# Designing an antibody Fv against a Helicobacter pylori nuclease-domain protein

The target is the Phage-Barnase-EndoU-ColicinE5/D-RelE like nuclease 3 domain-containing protein of Helicobacter pylori.

Target sequence, possibly a single domain: MIIEKASNKEVELLQDANLKHPEDVGASLNHEALNHIPKRHGVNSVNVRNGEIPITYEDIANYRDVVNNADEIIRSIGKGNKENITAFKQVNGYAVVVEQAVNRNSELVLKTMFKSNGDYKNNNAYKKFSSTGLNANAKVQP

Starting heavy chain (HC) and light chain (LC), each numbered sequentially: VH: EVTLKESGPALVKPTQTLTLTCTFSGFSLRARLVQIGWIRQPPGKALEWLANIFYRPPDQYNPSLKNRLTISKDTSKNQVVLTMTNMDPVDTATYYCARFDDNAFDVWGQGTMVTVSS VL: DIQMTQSPSSLSASVGDRVTITCLASEDIDKYLAWYQQKPGKAPKLLIYAADKLQSGVPSRFSGSGSGTDYTLTISSLQPEDFATYYCQQSWDIPYTFGGGTKVEIK

Co-folded model of the target and the binder:
């Protein structure tokens, strides 16, 4: 279900994606994300047992607030050559990480969300995506 | 008609940097939103993907070779350049550039054989 | 890395035979699979993309099938010009890995 239009920063990053109308892309949340994220990052997950801060259903319901107030958002290429947008928001001693992908219906779909201990720039996902992706805070030129 | 052609040295000494150029025609990286990739094949062995370049970043690299590879483009010359550092005899191969479209390499250059030896 | 296990590594067949080559992916690649033909001294040639779509200019005796992890290239009636090595490749996730190849020999 589409929740809202993509932000101006998300649209800027998607200008060169294979999308008909990047300015009209909707952010969407589906049942798959609601099942996947608690299993991987919820209170009973292996990742939380290994020290991750749990993701709650309230966190998932508010993921757009993380994206819209992120310290950085990065476009990258994910599995199936799909366009990904990953947002990083620092909250004191941890960061909230939100991963989204463009689907075949040109919707920006929530894929995963987790809380990463420490500074977000030390997170493995940030290191991977910042070396291969496009940052919204750095203007993308043709 | 879509064409790609590899150019560069046939012989490189160990530790040197290899620079290969792919000159293409009949399509535009911007106009078609396609990629150009580099693939190599050691004599008598299977194909190995090296890197893909898109009109805009992000470029994609084989993680096992990422520290040694740089892919770049000059769209005004219809050229893509692959640089591979610290060459070793095991890197002896035919190097191909190819167009990546619809998630497959649909048009290939003829390839250029690069031998790494003293 | 996604490993592509191709079988058989080689085969001999007569003109007119039906030839089947298989490719197993180490994880679900959602039909992001291509088949290539390579003749000695030549660049590879795309035959099949998206697991089952025939590339323009490729004879209709070539076909692809499969889903998930299991994929097949079929040559319905082998011709003398089909003597070559065949490779599969996944394009689901980097590195875009190739299979080890299947050498098809006539006779």
């Amino acid at each position: 279900m589409i929740i809202e239009k993509a932000s101006n920063k998300e649209v800027e990053l998607l200008q060169d994606a294979n999308l008909k109308h990047p300015e009209d892309v909707g952010a969407s949340l589906n049942h798959e994300a609601l099942n996947h994220i608690p299993k991987r990052h919820g209170v009973n997950s292996v990742n939380v047992r290994n020290g991750e801060i749990p993701i709650t259903y309230e966190d998932i319901a508010n993921y757009r607030d993380v994206v819209n107030n992120a310290d950085e958002i990065i476009r990258s290429i994910g599995k199936g050559n799909k366009e990904n947008i990953t947002a990083f928001k620092q909250v004191n001693g941890y960061a909230v990480v939100v991963e989204q992908a463009v689907n075949r219906n040109s919707e920006l779909v929530l894929k995963t969300m987790f809380k990463s201990n420490g500074d977000y720039k030390n997170n493995n996902a940030y290191k991977k995506f910042s070396s291969t992706g496009l940052n919204a805070n750095a203007k993308v030129q043709p | 008609e879509v064409t790609l052609k590899e150019s560069g040295p046939a012989l490189v000494k160990p530790t040197q940097t290899l620079t290969l150029t792919c000159t293409f025609s009949g399509f535009s990286l911007r106009a078609r939103l396609v990629q150009i990739g580099w693939i190599r094949q050691p004599p008598g062995k299977a194909l190995e993907w090296l890197a893909n370049i898109f009109y805009r970043p992000p470029d994609q690299y084989n993680p096992s070779l990422k520290n040694r590879l740089t892919i770049s483009k000059d769209t005004s010359k219809n050229q893509v350049v692959l640089t591979m550092t610290n060459m070793d005899p095991v890197d002896t191969a035919t190097y191909y550039c190819a167009r990546f479209d619809d998630n497959a390499f649909d048009v290939w250059g003829q390839g250029t054989m690069v031998t790494v030896s003293s | 890395d996604i490993q592509m296990t191709q079988s058989p590594s080689s085969l001999s067949a007569s003109v007119g035979d039906r030839v089947t080559i298989t490719c197993l992916a180490s994880e679900d690649i959602d039909k992001y699979l291509a088949w290539y033909q390579q003749k000695p001294g030549k660049a590879p040639k795309l035959l099949i993309y998206a697991a089952d779509k025939l590339q323009s200019g490729v004879p209709s005796r070539f076909s692809g099938s499969g889903s998930g992890t299991d994929y097949t290239l079929t040559i319905s009636s082998l011709q003398p010009e089909d003597f070559a090595t065949y490779y599969c490749q996944q394009s689901w996730d980097i590195p875009y890995t190739f299979g080890g190849g299947t050498k098809v020999e006539i006779k």

None of these binders has been made or tested; all structures and binding effects are predictions.

## Trial 1

Where does a variant with HC F54->N and LC W92->E stand relative to the starting design?

Result: Far behind in predicted binding. Originally, LC W92 lies against target K79 and G80, sharing a backbone hydrogen bond with G80, while HC F54 grazes target R75. The variant cannot be placed reliably on the target. Losing aromatic surface may be the cause, but neither edit can be singled out.

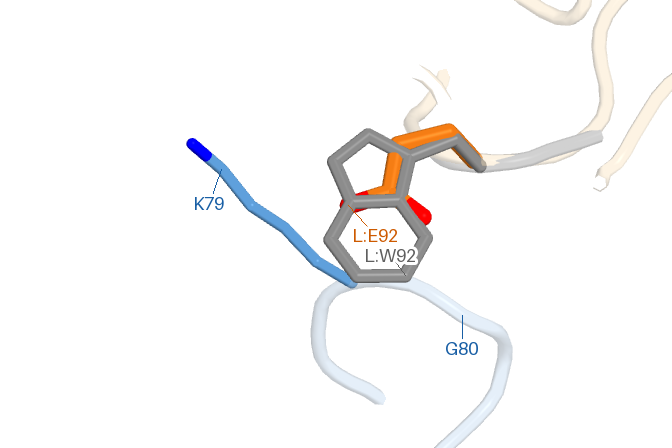
LC W92->E near target K79 and G80, overlaid on the earlier pose, with the old side chain gray, the new one orange and target residues blue. Each close-up shows one of several predicted models, with close polar atoms joined by dashes; the text follows the consensus of the predictions, so the two can differ.

## Trial 2

Would you expect HC A31->E and HC D59->P to loosen the binder's hold?

Result: No, the predicted hold tightens, and this variant becomes the current lead. Neither new residue contacts the target steadily, and before the edits only HC D59 brushes it, at T132. The pose shifts, however: HC R32 reaches target A17 and the L19 backbone, and HC R56 hydrogen-bonds to the target E12 backbone. HC P58 and Q60 lose their packing against target I77. The benefit seems indirect, perhaps from proline reshaping CDR-H2.

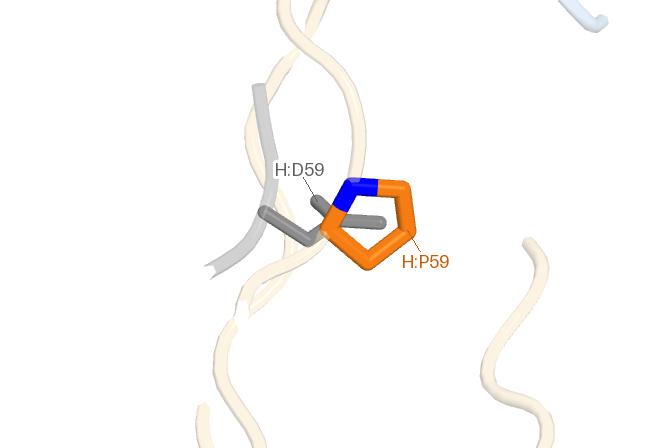
HC D59->P, with no target residue near enough to draw.

## Trial 3

Would you expect HC F54->Y and HC Y55->W to help the binder engage the target?

Result: No, they are predicted to hinder engagement severely. In the current lead, HC F54 rests on target I77 and HC Y55 skims target D16. The variant has no dependable pose, so crowding by the larger side chains is only a possible explanation.

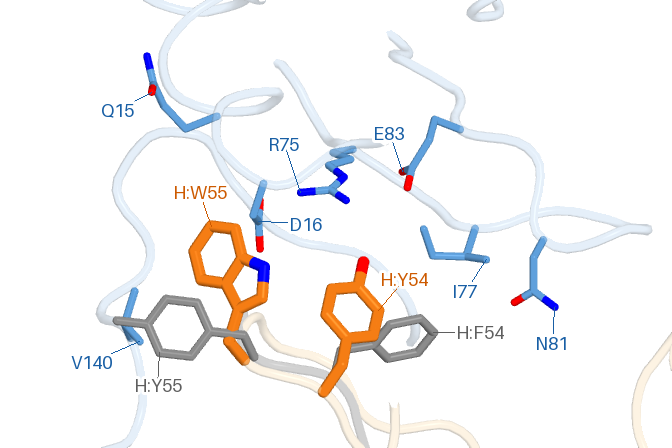
HC F54->Y and Y55->W, overlaid on the earlier pose near target D16, R75 and I77.

## Trial 4

Where does the LC I94->P variant stand against the current lead?

Result: About level in predicted binding, and the edit is not kept. Neither isoleucine nor proline makes lasting target contact from this CDR-L3 position. HC Y55 settles against target D16 without evident benefit.

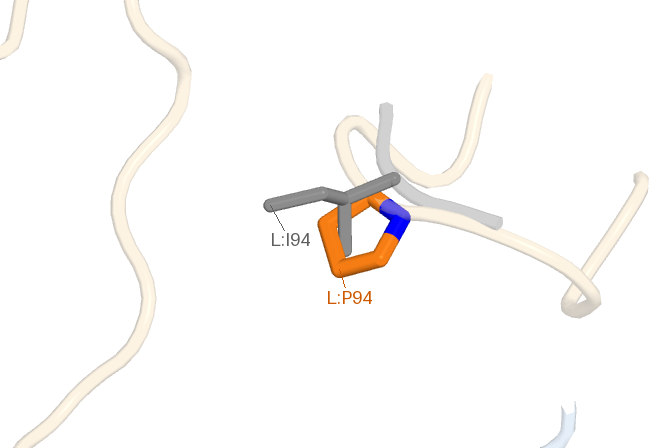
LC I94->P, with no target residue within drawing range.

## Trial 5

Would you expect HC R30->T and HC R56->K to loosen the hold?

Result: Yes, the modelled hold loosens. Lysine keeps HC R56's salt bridge to target D16 and its packing with L134, but loses the hydrogen bonds to the target E12 and L13 backbone. HC R32 also leaves target A17. HC position 30 has no steady contact either way, so the likelier cause is losing arginine's branched hydrogen-bonding tip.

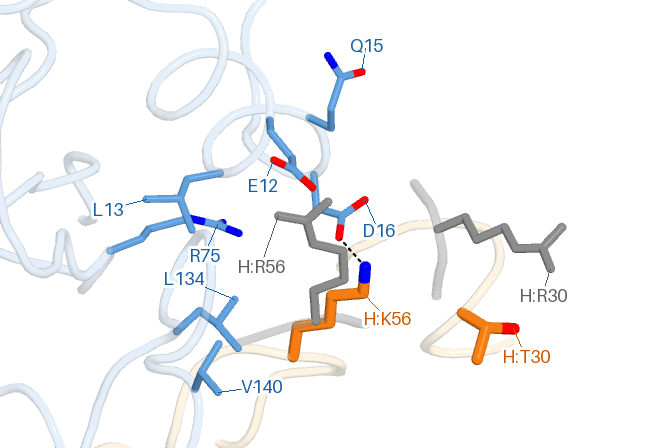
HC R56->K and R30->T, with target residues including E12, L13, D16 and L134.

## Trial 6

Would you expect HC P57->L to help engagement?

Result: Yes, it is predicted to help greatly, and it joins the current lead. Proline at this CDR-H2 position meets only target I77, whereas leucine also reaches R75 and G133, apparently filling the space better. HC L33 gains packing with target I77 and E83, and HC Y55 with target D16, although HC R32 releases target A17 and L19.

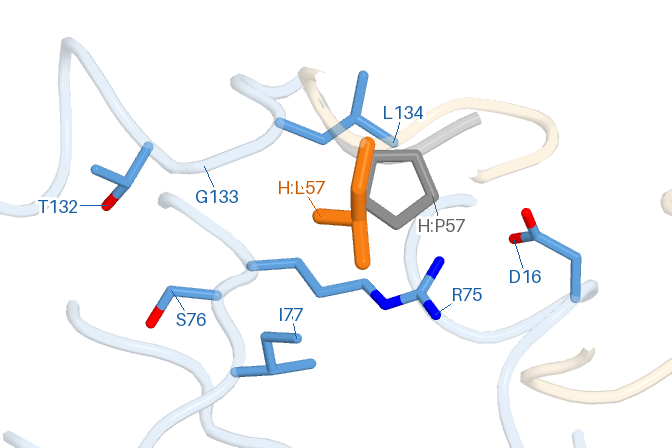
HC P57->L among target residues including R75, I77 and G133.

## Trial 7

Where do HC L57->F and LC I94->P leave the binder relative to the current lead?

Result: Far behind in computed binding. Phenylalanine keeps leucine's partners and adds target S76 and L134, while LC position 94 still has no steady contact. Despite gains elsewhere, HC R56 loses its salt bridge to target E12 and its bond to the L13 backbone. Since LC I94->P alone is neutral in trial 4, the bulky ring probably disturbs the neighbouring arginine.

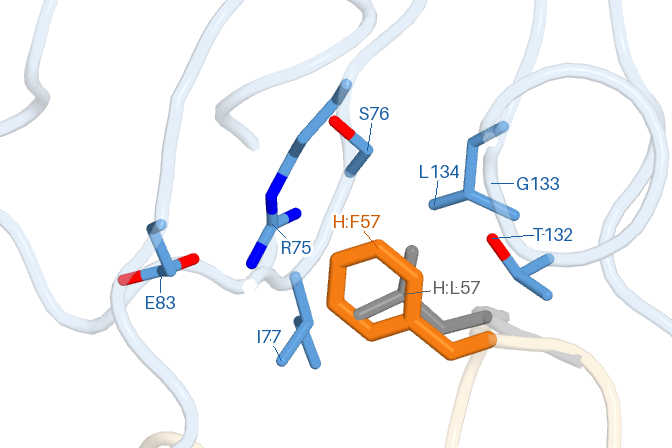
HC L57->F beside target R75, S76, I77, G133 and L134.

## Trial 8

Would you expect HC R56->E and LC D93->Y to loosen the hold?

Result: Yes, the predicted hold loosens sharply. Glutamate gives up arginine's salt bridges to target E12 and D16 and puts a negative charge beside D16, which a new bridge to target K139 apparently cannot offset. LC position 93 leans on target K79 before and after, making the charge reversal the stronger suspect.

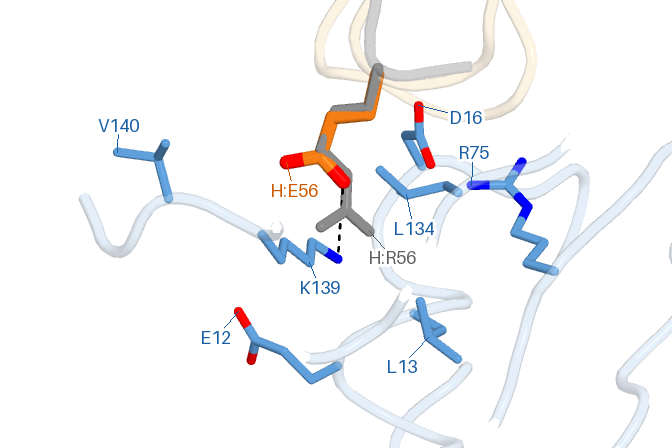
HC R56->E with target residues including E12, D16 and K139.

## Trial 9

Would you expect HC P58->E to help the binder engage?

Result: No, modelled engagement suffers greatly. Proline sits against target T132 and G133, while glutamate keeps only T132. HC L33 also loses target I77 and E83, and HC R56 its salt bridge to target E12, suggesting that proline's rigidity positions the surrounding residues.

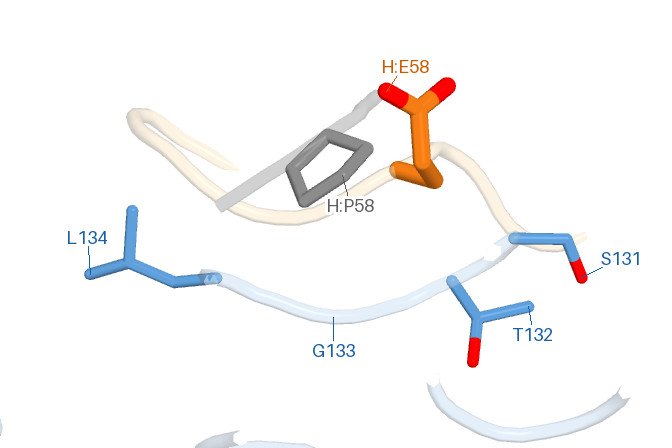
HC P58->E beside target S131, T132, G133 and L134.

## Trial 10

Where does the HC L57->T variant stand against the current lead?

Result: Far behind in predicted binding. Threonine retains target I77 and hydrogen-bonds to E83, but loses R75 and G133. Packing by HC L33 and Y55 is lost too. A short polar side chain seems a poor substitute for leucine's nonpolar reach.

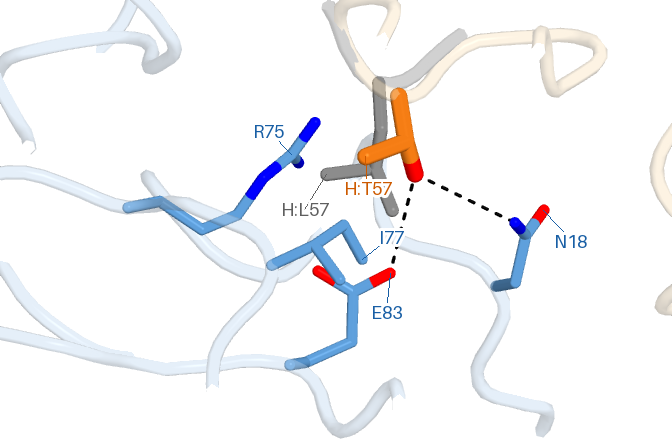
HC L57->T near target N18, R75, I77 and E83, with the old binder overlaid on the new pose.

## Trial 11

Would you expect LC Y96->N to loosen the hold?

Result: Yes, the computed hold becomes much looser. This CDR-L3 tyrosine only grazes target N81, and asparagine has no steady contact. Yet HC L33 loses target I77 and E83, and HC R56 its bond to the target L13 backbone. The larger side chain may support the interface indirectly.

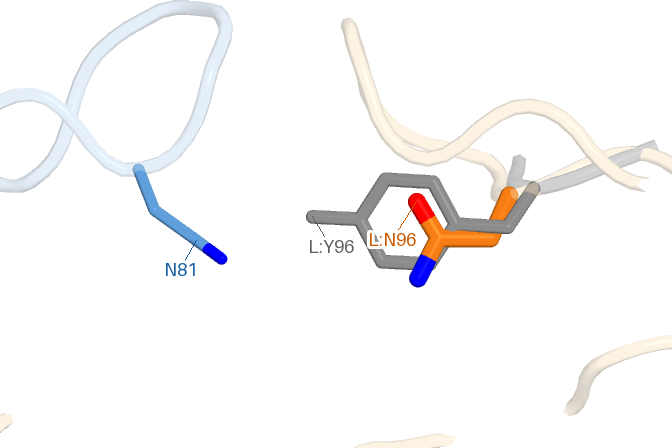
LC Y96->N near target N81.

## Trial 12

Would you expect HC L57->Q and HC Q60->V to help engagement?

Result: No, they are predicted to hinder it badly. In the current lead, HC L57 nestles against target R75, I77 and G133, while HC Q60 lightly meets target I77 and N81. No trustworthy pose emerges for the variant. A penalty for polarity at HC position 57 would fit trial 10, but the valine may contribute.

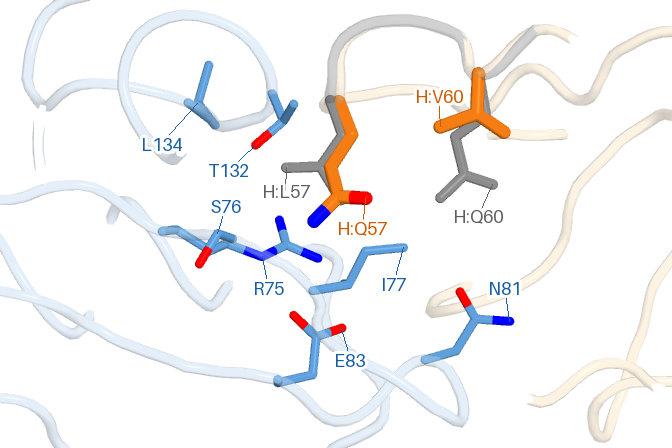
HC L57->Q and Q60->V, overlaid on the earlier pose near target R75, I77 and N81.

## Trial 13

Where does a variant with HC Y55->F and LC Y96->R stand?

Result: About level with the current lead in predicted binding, so neither edit is kept. HC F55 retains tyrosine's contact with target D16 but not V140. LC R96 turns a faint touch on target N81 into a hydrogen bond. LC D93 gains a salt bridge to target K79 as LC D30 loses its bridge to target K82, so the changes may cancel.

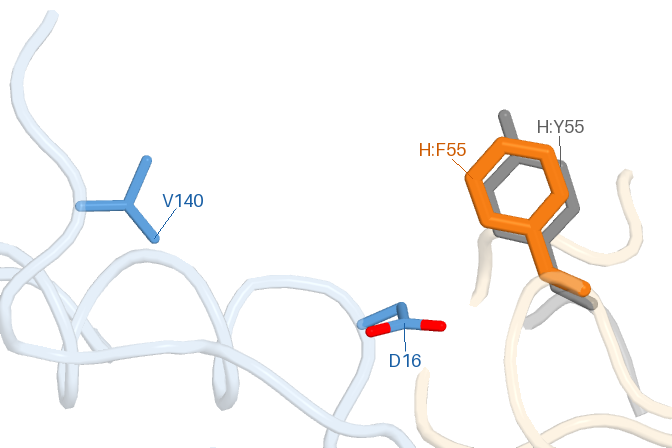
HC Y55->F beside target D16 and V140.

## Trial 14

Would you expect HC V34->G and HC D101->L to loosen the hold?

Result: No, the modelled hold tightens, and both edits enter the current lead. These positions, in CDR-H1 and CDR-H3, have no steady target contact before or after. Elsewhere, HC R32 gains a backbone hydrogen bond with target A17, and LC Y96 hydrogen-bonds to target N81. The loops may settle differently, but the contacts do not show which edit matters.

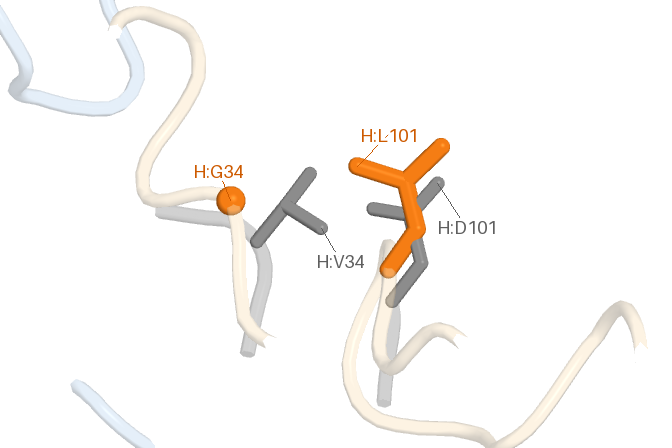
HC V34->G and D101->L, with no target residue close enough to show.

## Trial 15

Would you expect HC Q35->Y and HC R56->V to help the binder engage?

Result: No, predicted engagement falls steeply. Valine merely rests against target D16, lacking arginine's salt bridges and hydrogen bonds. HC position 35 trades a glancing contact with target N81 for equally faint ones with I77 and E83. HC R32 and L33 also lose backbone bonds to target A17 and D16. Removing arginine is a plausible cause, though not isolated here.

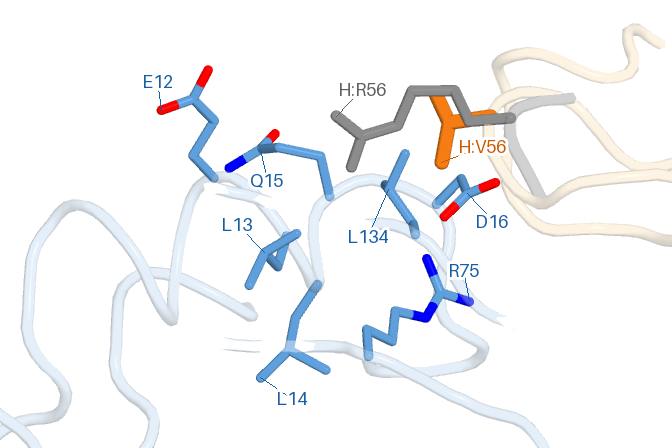
HC R56->V with target residues including E12, L13 and D16.

## Trial 16

Where does the HC R56->T variant stand against the current lead?

Result: Far behind in computed binding. Threonine hydrogen-bonds to target D16 and R75 and contacts L134 and V140. However, the salt bridges to target E12 and D16 disappear, as do the bonds to the E12 and L13 backbone. Arginine's reach and charge appear worth more, despite the like charge of nearby target R75.

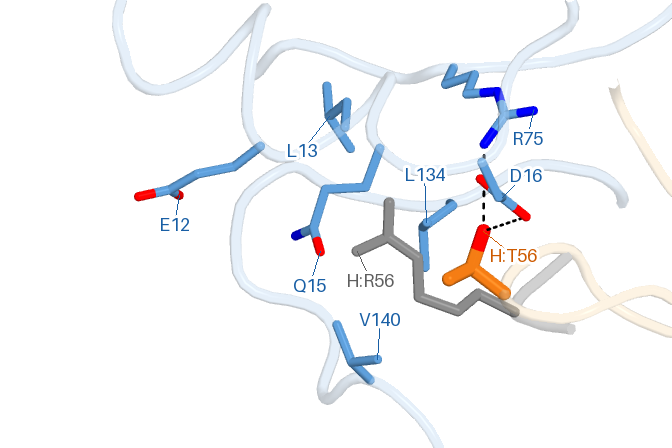
HC R56->T among target residues including E12, D16, R75 and L134.

## Trial 17

Would you expect HC R30->S and HC F100->M to loosen the hold?

Result: No, the predicted hold is about unchanged, and the current lead stays. Before and after, HC position 30 only skims target Q15 and D16, and HC position 100 only brushes target N81. Such marginal contacts may explain the tolerance.

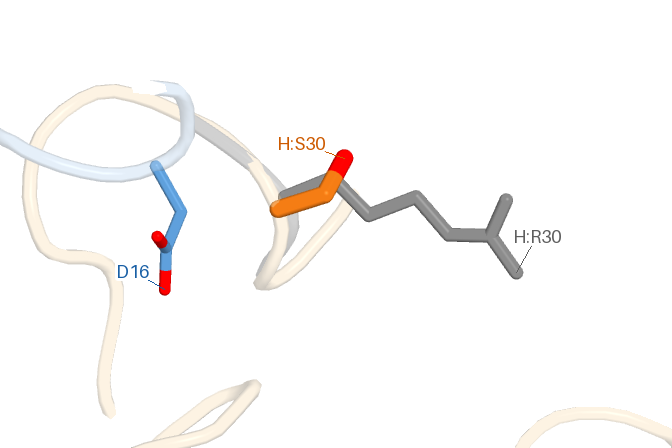
HC R30->S near target D16.

## What the target wants from a binder

The best design overall comes from trial 14 and is predicted to bind far better than the start. It carries HC A31->E, V34->G, P57->L, D59->P and D101->L, with the LC unchanged.

Final sequence: VH: EVTLKESGPALVKPTQTLTLTCTFSGFSLRERLGQIGWIRQPPGKALEWLANIFYRLPPQYNPSLKNRLTISKDTSKNQVVLTMTNMDPVDTATYYCARFLDNAFDVWGQGTMVTVSS VL: DIQMTQSPSSLSASVGDRVTITCLASEDIDKYLAWYQQKPGKAPKLLIYAADKLQSGVPSRFSGSGSGTDYTLTISSLQPEDFATYYCQQSWDIPYTFGGGTKVEIK

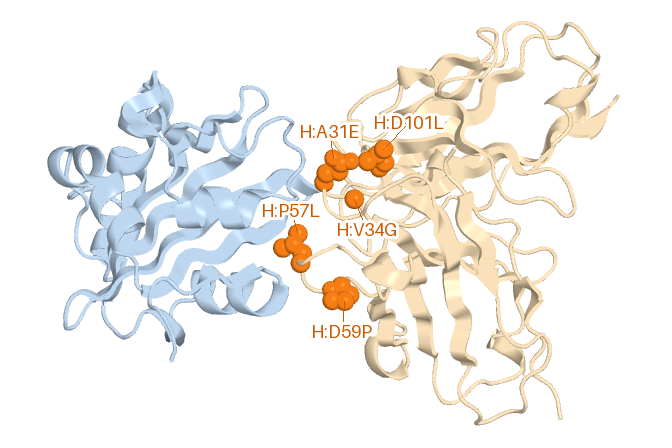
The whole final complex, with the target pale blue, the binder pale orange and side chains that differ from the start as orange spheres.

The predictions favor an interface centred on CDR-H2. HC position 56 wants arginine, which pairs with target E12 and D16 and hydrogen-bonds to the helix backbone at E12 and L13. HC position 57 wants a medium-sized nonpolar side chain, with leucine finally lying against target R75, G133 and L134. HC position 58 favors proline against target T132 and G133. Alongside, aromatic HC F54 and Y55 cover target I77 and D16, respectively.

In CDR-H1, HC R32 and L33 make backbone bonds to target A17 and D16, and the leucine also contacts target N18, I77, N81 and E83. LC D30, Y32, W92 and D93 hold the target stretch from K79 to K82, while HC N103 and LC Y96 hydrogen-bond to target N81. LC position 96 seems to need a large side chain, with arginine tolerated in a paired edit. Loop edits away from direct contact can also improve predicted binding.

The predictions argue against replacing HC R56, even with lysine, against bulky aromatic or polar residues at HC position 57, and against glutamate at HC position 58 or asparagine at LC position 96. They also suggest keeping HC F54 and LC W92, though that evidence, like the evidence on HC K56 and F57, comes from paired edits. Extra contacts seem a poor trade when they cost the bonds made by HC R56.